User: The target is the transcriptional regulator MraZ from Paracoccaceae: MIRRFRGESVHKVDQKGRVSVPAPFRRVLEEGDPDWGPGQNPTLVLIYGMPSGCLEGFTVEGATRLDEKVSKLPSFSPQRKALERLLNTQSIYAQVDENGRMVLPQRLRDRFNLTDEALFAGMGEHFQIWAPADYAQDMVDLDAWRDGLADGEDPFAALDALPGGES

The starting design is a 74-residue minibinder: MTEEKKERIRELEAEADRLLQRIMRILYRLERLEDSGDDSPEARAMKRILRYMFWRLLYRLAEVVDQIEEVKAQ

Predicted starting complex, target first:
Amino acid sequence: MIRRFRGESVHKVDQKGRVSVPAPFRRVLEEGDPDWGPGQNPTLVLIYGMPSGCLEGFTVEGATRLDEKVSKLPSFSPQRKALERLLNTQSIYAQVDENGRMVLPQRLRDRFNLTDEALFAGMGEHFQIWAPADYAQDMVDLDAWRDGLADGEDPFAALDALPGGES
Amino acid sequence: MTEEKKERIRELEAEADRLLQRIMRILYRLERLEDSGDDSPEARAMKRILRYMFWRLLYRLAEVVDQIEEVKAQ
């Protein structure tokens, strides 16, 4: 049984981009790392290509499982290619060091506003990394959107009516 | 393979196709919102909802692929 990423916590990011990975998240990363063993450091996968305000973090096994399932989609599907780009091209490996820290590359810190603090949010099979202010604002905006839905409105219909795309 | 298994696989493949179509619409709309530069509270909330739905649907798609493989192995 693989442990899940649960909870949220805020950690400082130092001048070199090092940030502590929450201890419970490190246990999940170790369990999901086929190459991990005593005396070694666990690896994780960060996906940064989502058009959104956060990094998406995965165990190696979790990311591999998604890659495997996507690879079983039709080979000439533009949809498969787009998912493969997201999961593989727009991702990096990161390693948690012996002190429980990982280094966030400068370009990702700049893009996601992760130069001072990083909020880790567990999402079950994966997790997210946010600037805390962006995370707090997202929660307020989500509540406002939910309050604006008409009674009985289908959330999927609302998604189909989004700006920049007509359904 | 029995006709019952073939029909079940066709149903699962149709579900996978519907999920994939919805996933691609979500990615397209996320890209359009990001490209627009719209930083309004409404745009930010929509990006969060779309991101949540993207992962939910992708994990569901992975489950459907698993189900297809299970039926084939019976």

Where does it sit?

Expert: All structures and binding outcomes here are computed, not measured. Two binder helices cover a hydrophobic surface that includes target M50, L66, L73, L83, F156 and L159, bordered by charged target residues such as R65, K69 and D138. Helix 2 makes most of the contacts.

User: The first candidate is R51→L/E63→D, in helix 2. R51 touches target S52, C54 and W130 and pairs with D138; E63 has no steady partner. Is this predicted to be a weaker or stronger binder?

Expert: Stronger, the prediction says, so it becomes the working design. L51 rests against target M50 and S52, and D63 forms a salt bridge with target R65. Binder E69 also pairs with target K69 and K72. Better charge pairing may contribute, though neither mutation is tested alone.

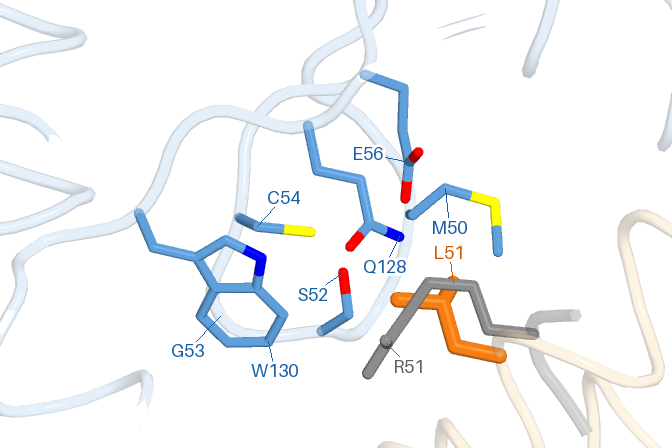
R51→L near target M50, S52 and W130, with the old side chain gray, the new one orange and target residues blue. These views use one predicted model apiece and draw its polar contacts as dashes; the text counts only contacts that most of the models share.

User: In helix 2, I49 touches target L142 and W145, and M53 touches target W145, P155 and F156. Would I49→A/M53→R be predicted to bind more weakly than the working design, or more strongly?

Expert: Probably neither; predicted binding is roughly equal, so the working design stays. A49 meets target W145 and L159, while R53 pairs with target D160. That salt bridge may offset lost hydrophobic bulk.

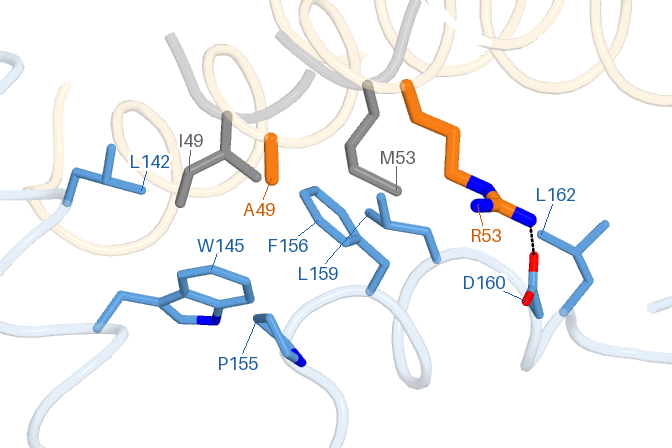
I49→A/M53→R near target W145, F156 and D160.

User: In helix 1, L20 touches target L73, Q79 and L83, while R22 pairs with target D154 and touches F156. Is L20→Y/R22→M better, worse or the same?

Expert: Far worse, as modelled. Y20 hydrogen-bonds to the backbone of target R80, but M22 holds no lasting contact. The lost salt bridge or the bulkier ring could be responsible.

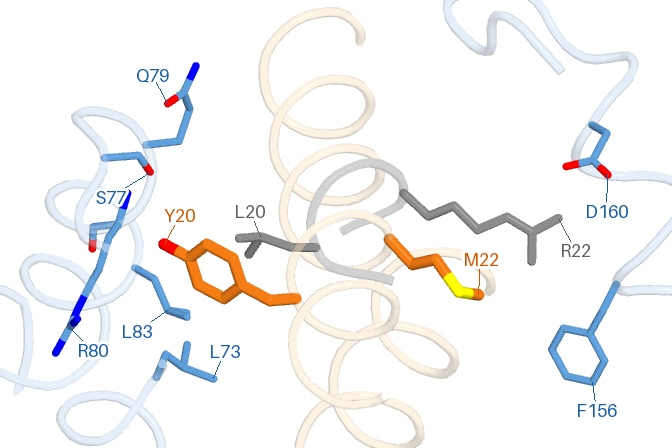
L20→Y/R22→M near target L73, R80 and F156.

User: Would Y28→M/L30→G/E31→M/L51→P help or hurt? Y28 has no steady partner, L30 and E31 touch target P51, and L51 touches target M50 and S52.

Expert: It is predicted to hurt. G30 and M31 only graze target P51, M28 stays unengaged, and the new proline keeps just target S52. Glycine and proline probably also destabilize their helices.

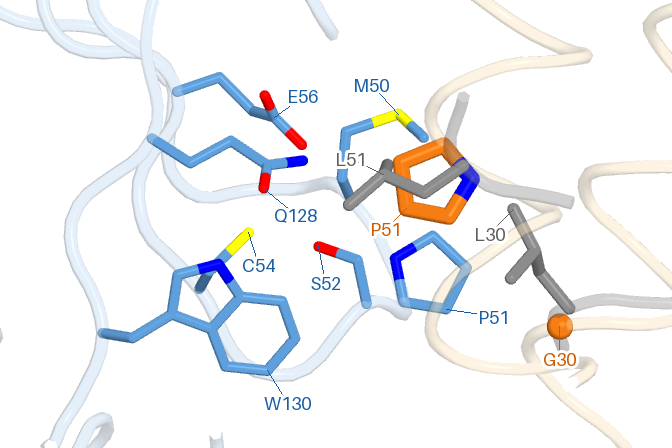
L51→P/L30→G near target M50, P51 and S52.

User: Assess whether A16→Y/Y52→E damages predicted binding. A16 in helix 1 makes no stable contact, and Y52 in helix 2 lies against target R146.

Expert: It does; predicted binding suffers. Y16 reaches target L73, but E52 merely brushes target F156, and binder W55 loses its hydrogen bond to target E56. Removing the ring at 52 may cost more than adding one at 16 returns.

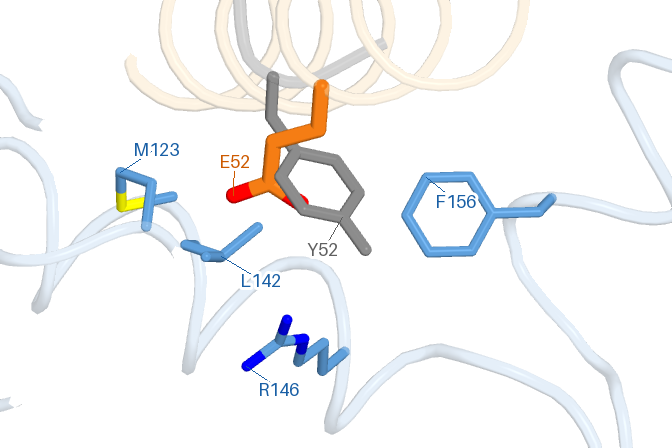
Y52→E near target R146 and F156.

User: Is L30→M/M46→I/R48→H/M53→R expected to be a weaker or stronger partner? On the target, L30 touches P51; M46 touches L162; R48 touches W130, Y135, D138 and M139; and M53 touches W145, P155 and F156.

Expert: Stronger, it appears from the prediction, and this becomes the working design. M30 spans target M50 and P51, I46 spans target L159 and L162, H48 keeps target W130 and M139, and R53 keeps target F156. Broader hydrophobic packing at 30 and 46 is a plausible reason, but the four mutations share the credit.

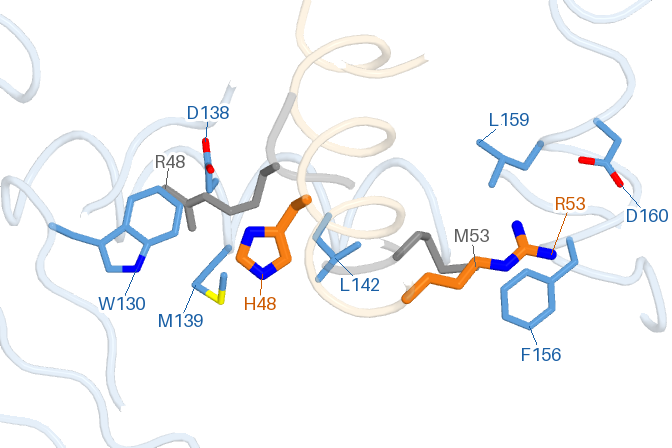
R48→H/M53→R near target W130, M139 and F156.

User: Would R44→A/F54→I/A62→R/D63→N, all in helix 2, be expected to bind more weakly or more strongly? R44 pairs with target D141 and D63 with target R65. F54 touches target M50, L83 and L86, and A62 touches target K69.

Expert: Much more weakly, by prediction. Both salt bridges disappear, and I54 reaches only target M50. R62 pairs with target E125 but sits near the positive target R65. Lost packing and charge repulsion probably add up.

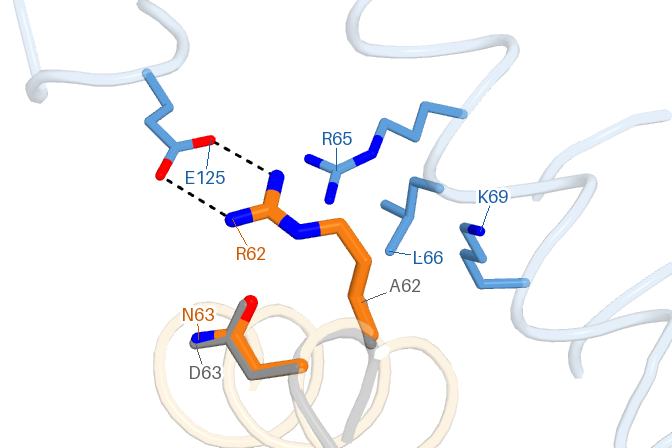
A62→R/D63→N near target R65, K69 and E125.

User: Would L27→V/I46→Y/L51→H/V65→Q help or hurt? On the target, L27 of helix 1 touches M50; I46 touches L159 and L162; L51 touches M50 and S52; and V65 touches K69.

Expert: It is expected to hurt. V27 trades target M50 for L86, Y46 keeps the same partners, and H51 and Q65 hydrogen-bond to target E56 and the K69 backbone, respectively. Binder H48 shifts away from target W130 and M139. These contacts single out no cause.

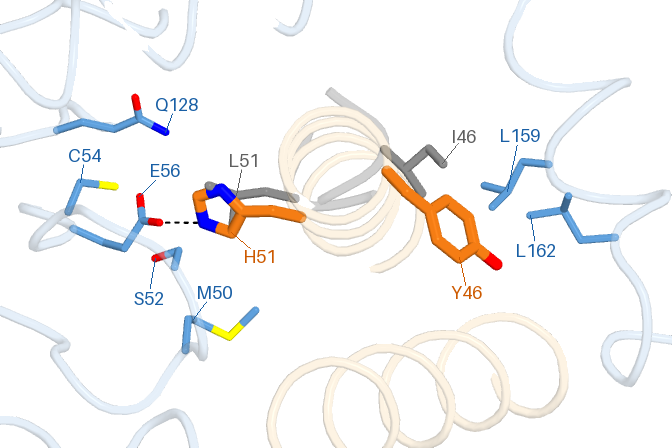
L51→H/I46→Y near target E56, L159 and L162.

User: Is L27→Y/A62→Y better, worse or the same? L27 touches target M50, and A62 touches target K69.

Expert: About the same in the prediction, so it isn't kept. Y27 hydrogen-bonds to the backbone of target G49 and covers target M50, P51 and L86. Y62 lies against target R65 and K69, while binder D63 loses its salt bridge. Gains and losses may cancel.

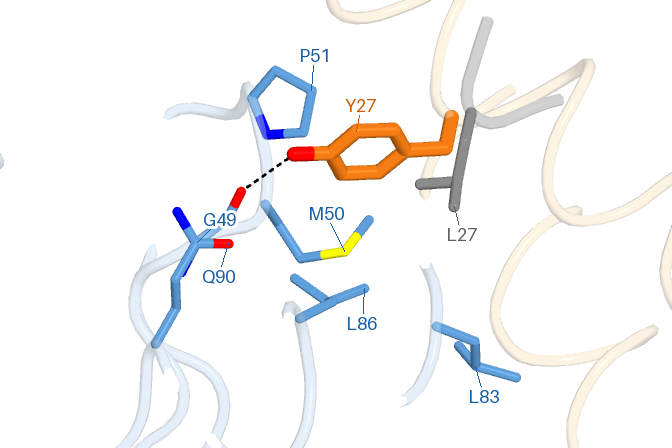
L27→Y near target G49, M50, P51 and L86.

User: Assess whether W55→R/V65→F damages modelled binding. W55, midway along helix 2, sits among target M50, F58 and H126 and hydrogen-bonds to target E56. V65 touches target K69.

Expert: It does; predicted binding suffers badly. The binder cannot be placed reliably, so there are no new contacts to interpret. Losing the well-packed tryptophan is a likely cause, though F65 may contribute.

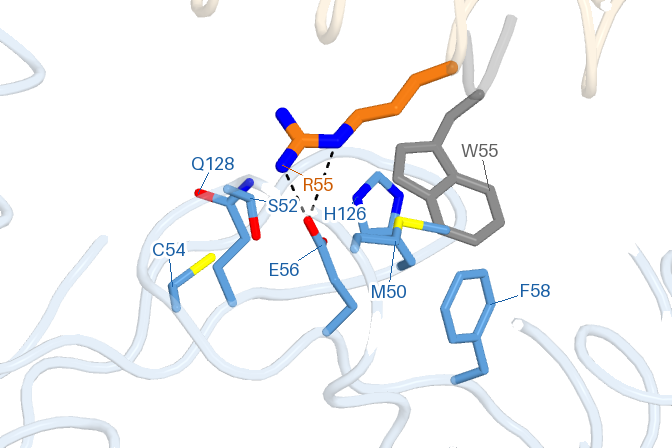
W55→R near target M50, E56, F58 and H126.

User: Is I49→A/L51→N modelled as a weaker or stronger partner? I49 touches target L142 and W145, and L51 touches target M50 and S52.

Expert: Apparently neither, as computed, and the working design stands. A49 meets target W145 and L159, and N51 hydrogen-bonds to target E56, perhaps making up for the leucine's packing.

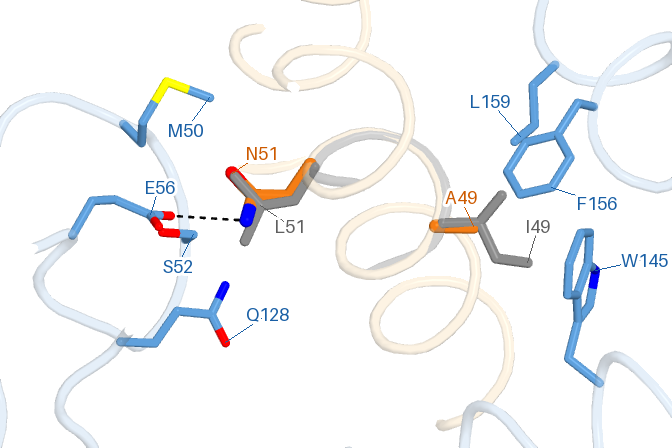
L51→N/I49→A near target E56, W145 and L159.

User: Would M30→L/E69→G be predicted to bind more weakly or more strongly? M30 covers target M50 and P51, and binder E69, late in helix 2, pairs with target K69 and K72.

Expert: More weakly, the prediction says. L30 keeps only target P51, and G69 loses both salt bridges. Either loss could matter, as could glycine's tendency to loosen a helix.

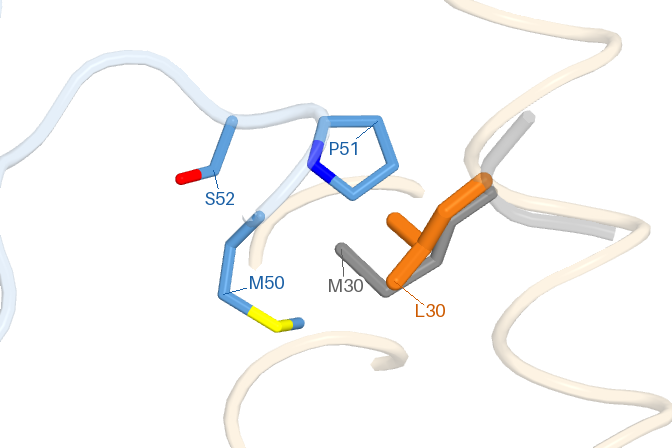
M30→L near target M50, P51 and S52.

User: Is E31→M/L51→Q better, worse or the same? E31 touches target P51, and L51 touches target M50 and S52.

Expert: Much the same in the model, so nothing carries forward. M31 hardly reaches target P51, while Q51 hydrogen-bonds to target S52 and E56. Again, an amide seems able to stand in for leucine.

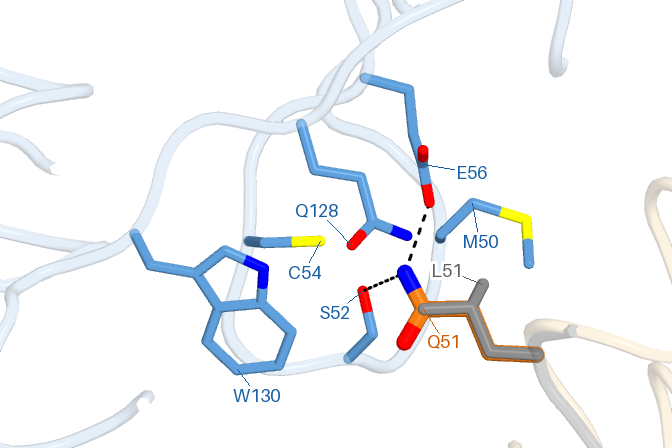
L51→Q near target M50, S52 and E56.

User: Would L27→Y/E34→Q, both in helix 1, help or hurt? L27 touches target M50, and E34 touches target P51.

Expert: It is predicted to help, and becomes the working design. Y27 again covers target M50, P51 and L86 and bonds to the G49 backbone. Q34 keeps target P51 and hydrogen-bonds to the S52 backbone. Both side chains can donate hydrogen bonds, which probably suits this target loop, although neither mutation is isolated.

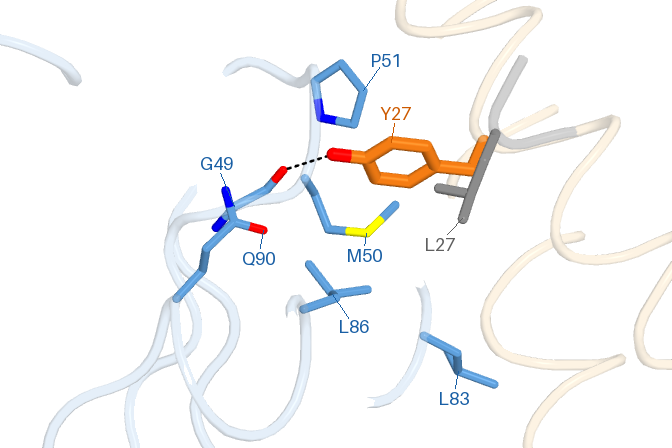
L27→Y beside target G49, M50, P51 and L86.

User: Assess whether R32→N/H48→W/Y52→I/A62→W damages expected binding. R32 grazes target G164, and H48 touches target W130 and M139 and hydrogen-bonds to D138. Y52 touches target F156, and A62 touches target K69.

Expert: It does; predicted binding drops sharply. N32 has no steady partner, and I52 scarcely meets target F156. W48 adds target Y135 and L142 but loses the hydrogen bond, while W62 adds target L66 and V70. The large rings may disturb neighbouring packing, since binder L51 leaves target M50 and binder Y59 leaves target L66.

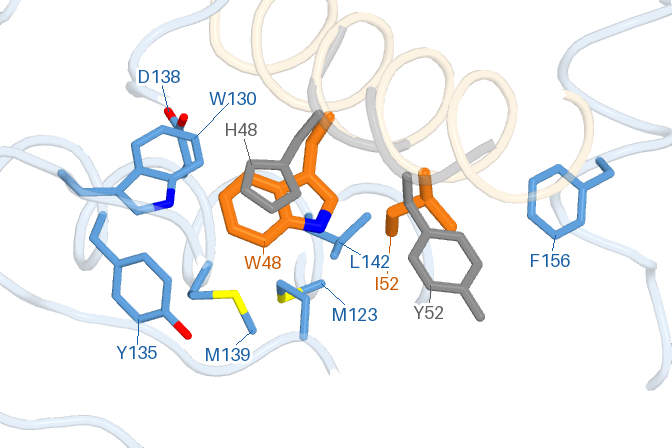
H48→W/Y52→I near target W130, D138 and F156.

User: Is L20→F/F54→Y predicted to be a weaker or stronger partner? L20 touches target L73, Q79 and R80, and F54 touches target M50 and L86.

Expert: Weaker, according to the prediction. F20 adds target L83, but binder M24 loses that contact and binder Q21 loses its hydrogen bond to target Q79. Y54 keeps only target M50. The ring at 20 may crowd its neighbours, and a hydroxyl may suit the nonpolar surroundings of 54 poorly.

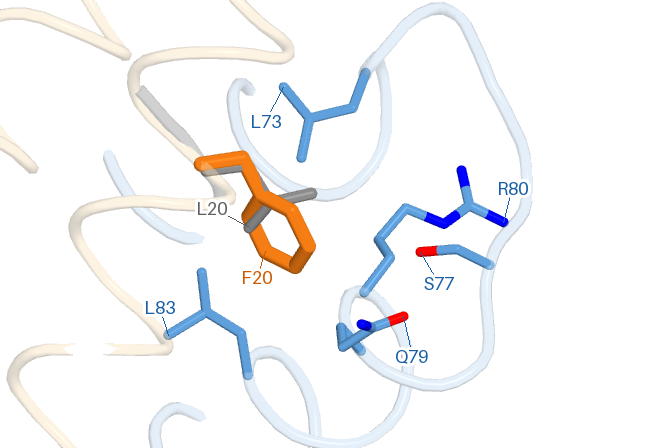
L20→F near target L73, Q79, R80 and L83.

User: Which design is best overall?

Expert: The one carrying L27→Y/L30→M/E34→Q/M46→I/R48→H/R51→L/M53→R/E63→D, predicted to bind far better than the start, with a confidently modelled interface: MTEEKKERIRELEAEADRLLQRIMRIYYRMERLQDSGDDSPEARAIKHILLYRFWRLLYRLADVVDQIEEVKAQ

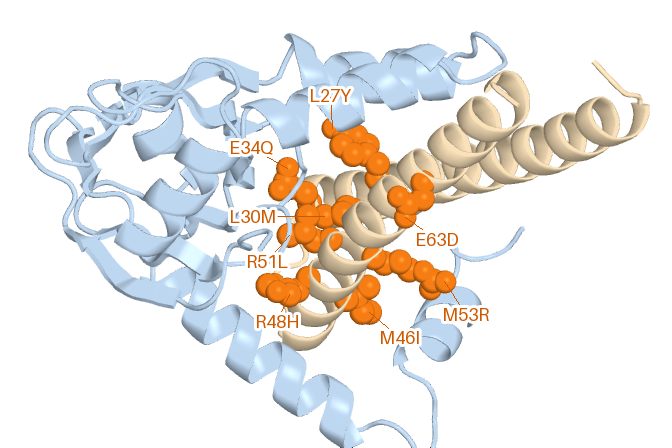
The final complex, with the target pale blue, the binder pale orange and side chains that differ from the start as orange spheres.

User: What does this target want from a binder?

Expert: The predictions favor a hydrophobic centre, with binder F54, W55, L58 and Y59 against target M50, F58, L66 and L86, and binder I46 against target L159 and L162. Along the target's G49 to S52 loop, they favor binder M30 for packing and Y27 and Q34 for backbone hydrogen bonds. Acidic residues at binder 63, 66 and 69 complement target R65, K69 and K72, while binder R44, H48 and R53 meet target D141, D138 and D160, respectively. Binder 51 appears to accept leucine or an amide, and 49 isoleucine or alanine.

Because mutations come in groups, the warnings are inferences. The predictions disfavor candidates that replace binder F54, W55 or Y52, put aromatic rings at 20 or tryptophans at 48 and 62, bring positive charge near target R65, or place glycine or proline within the helices.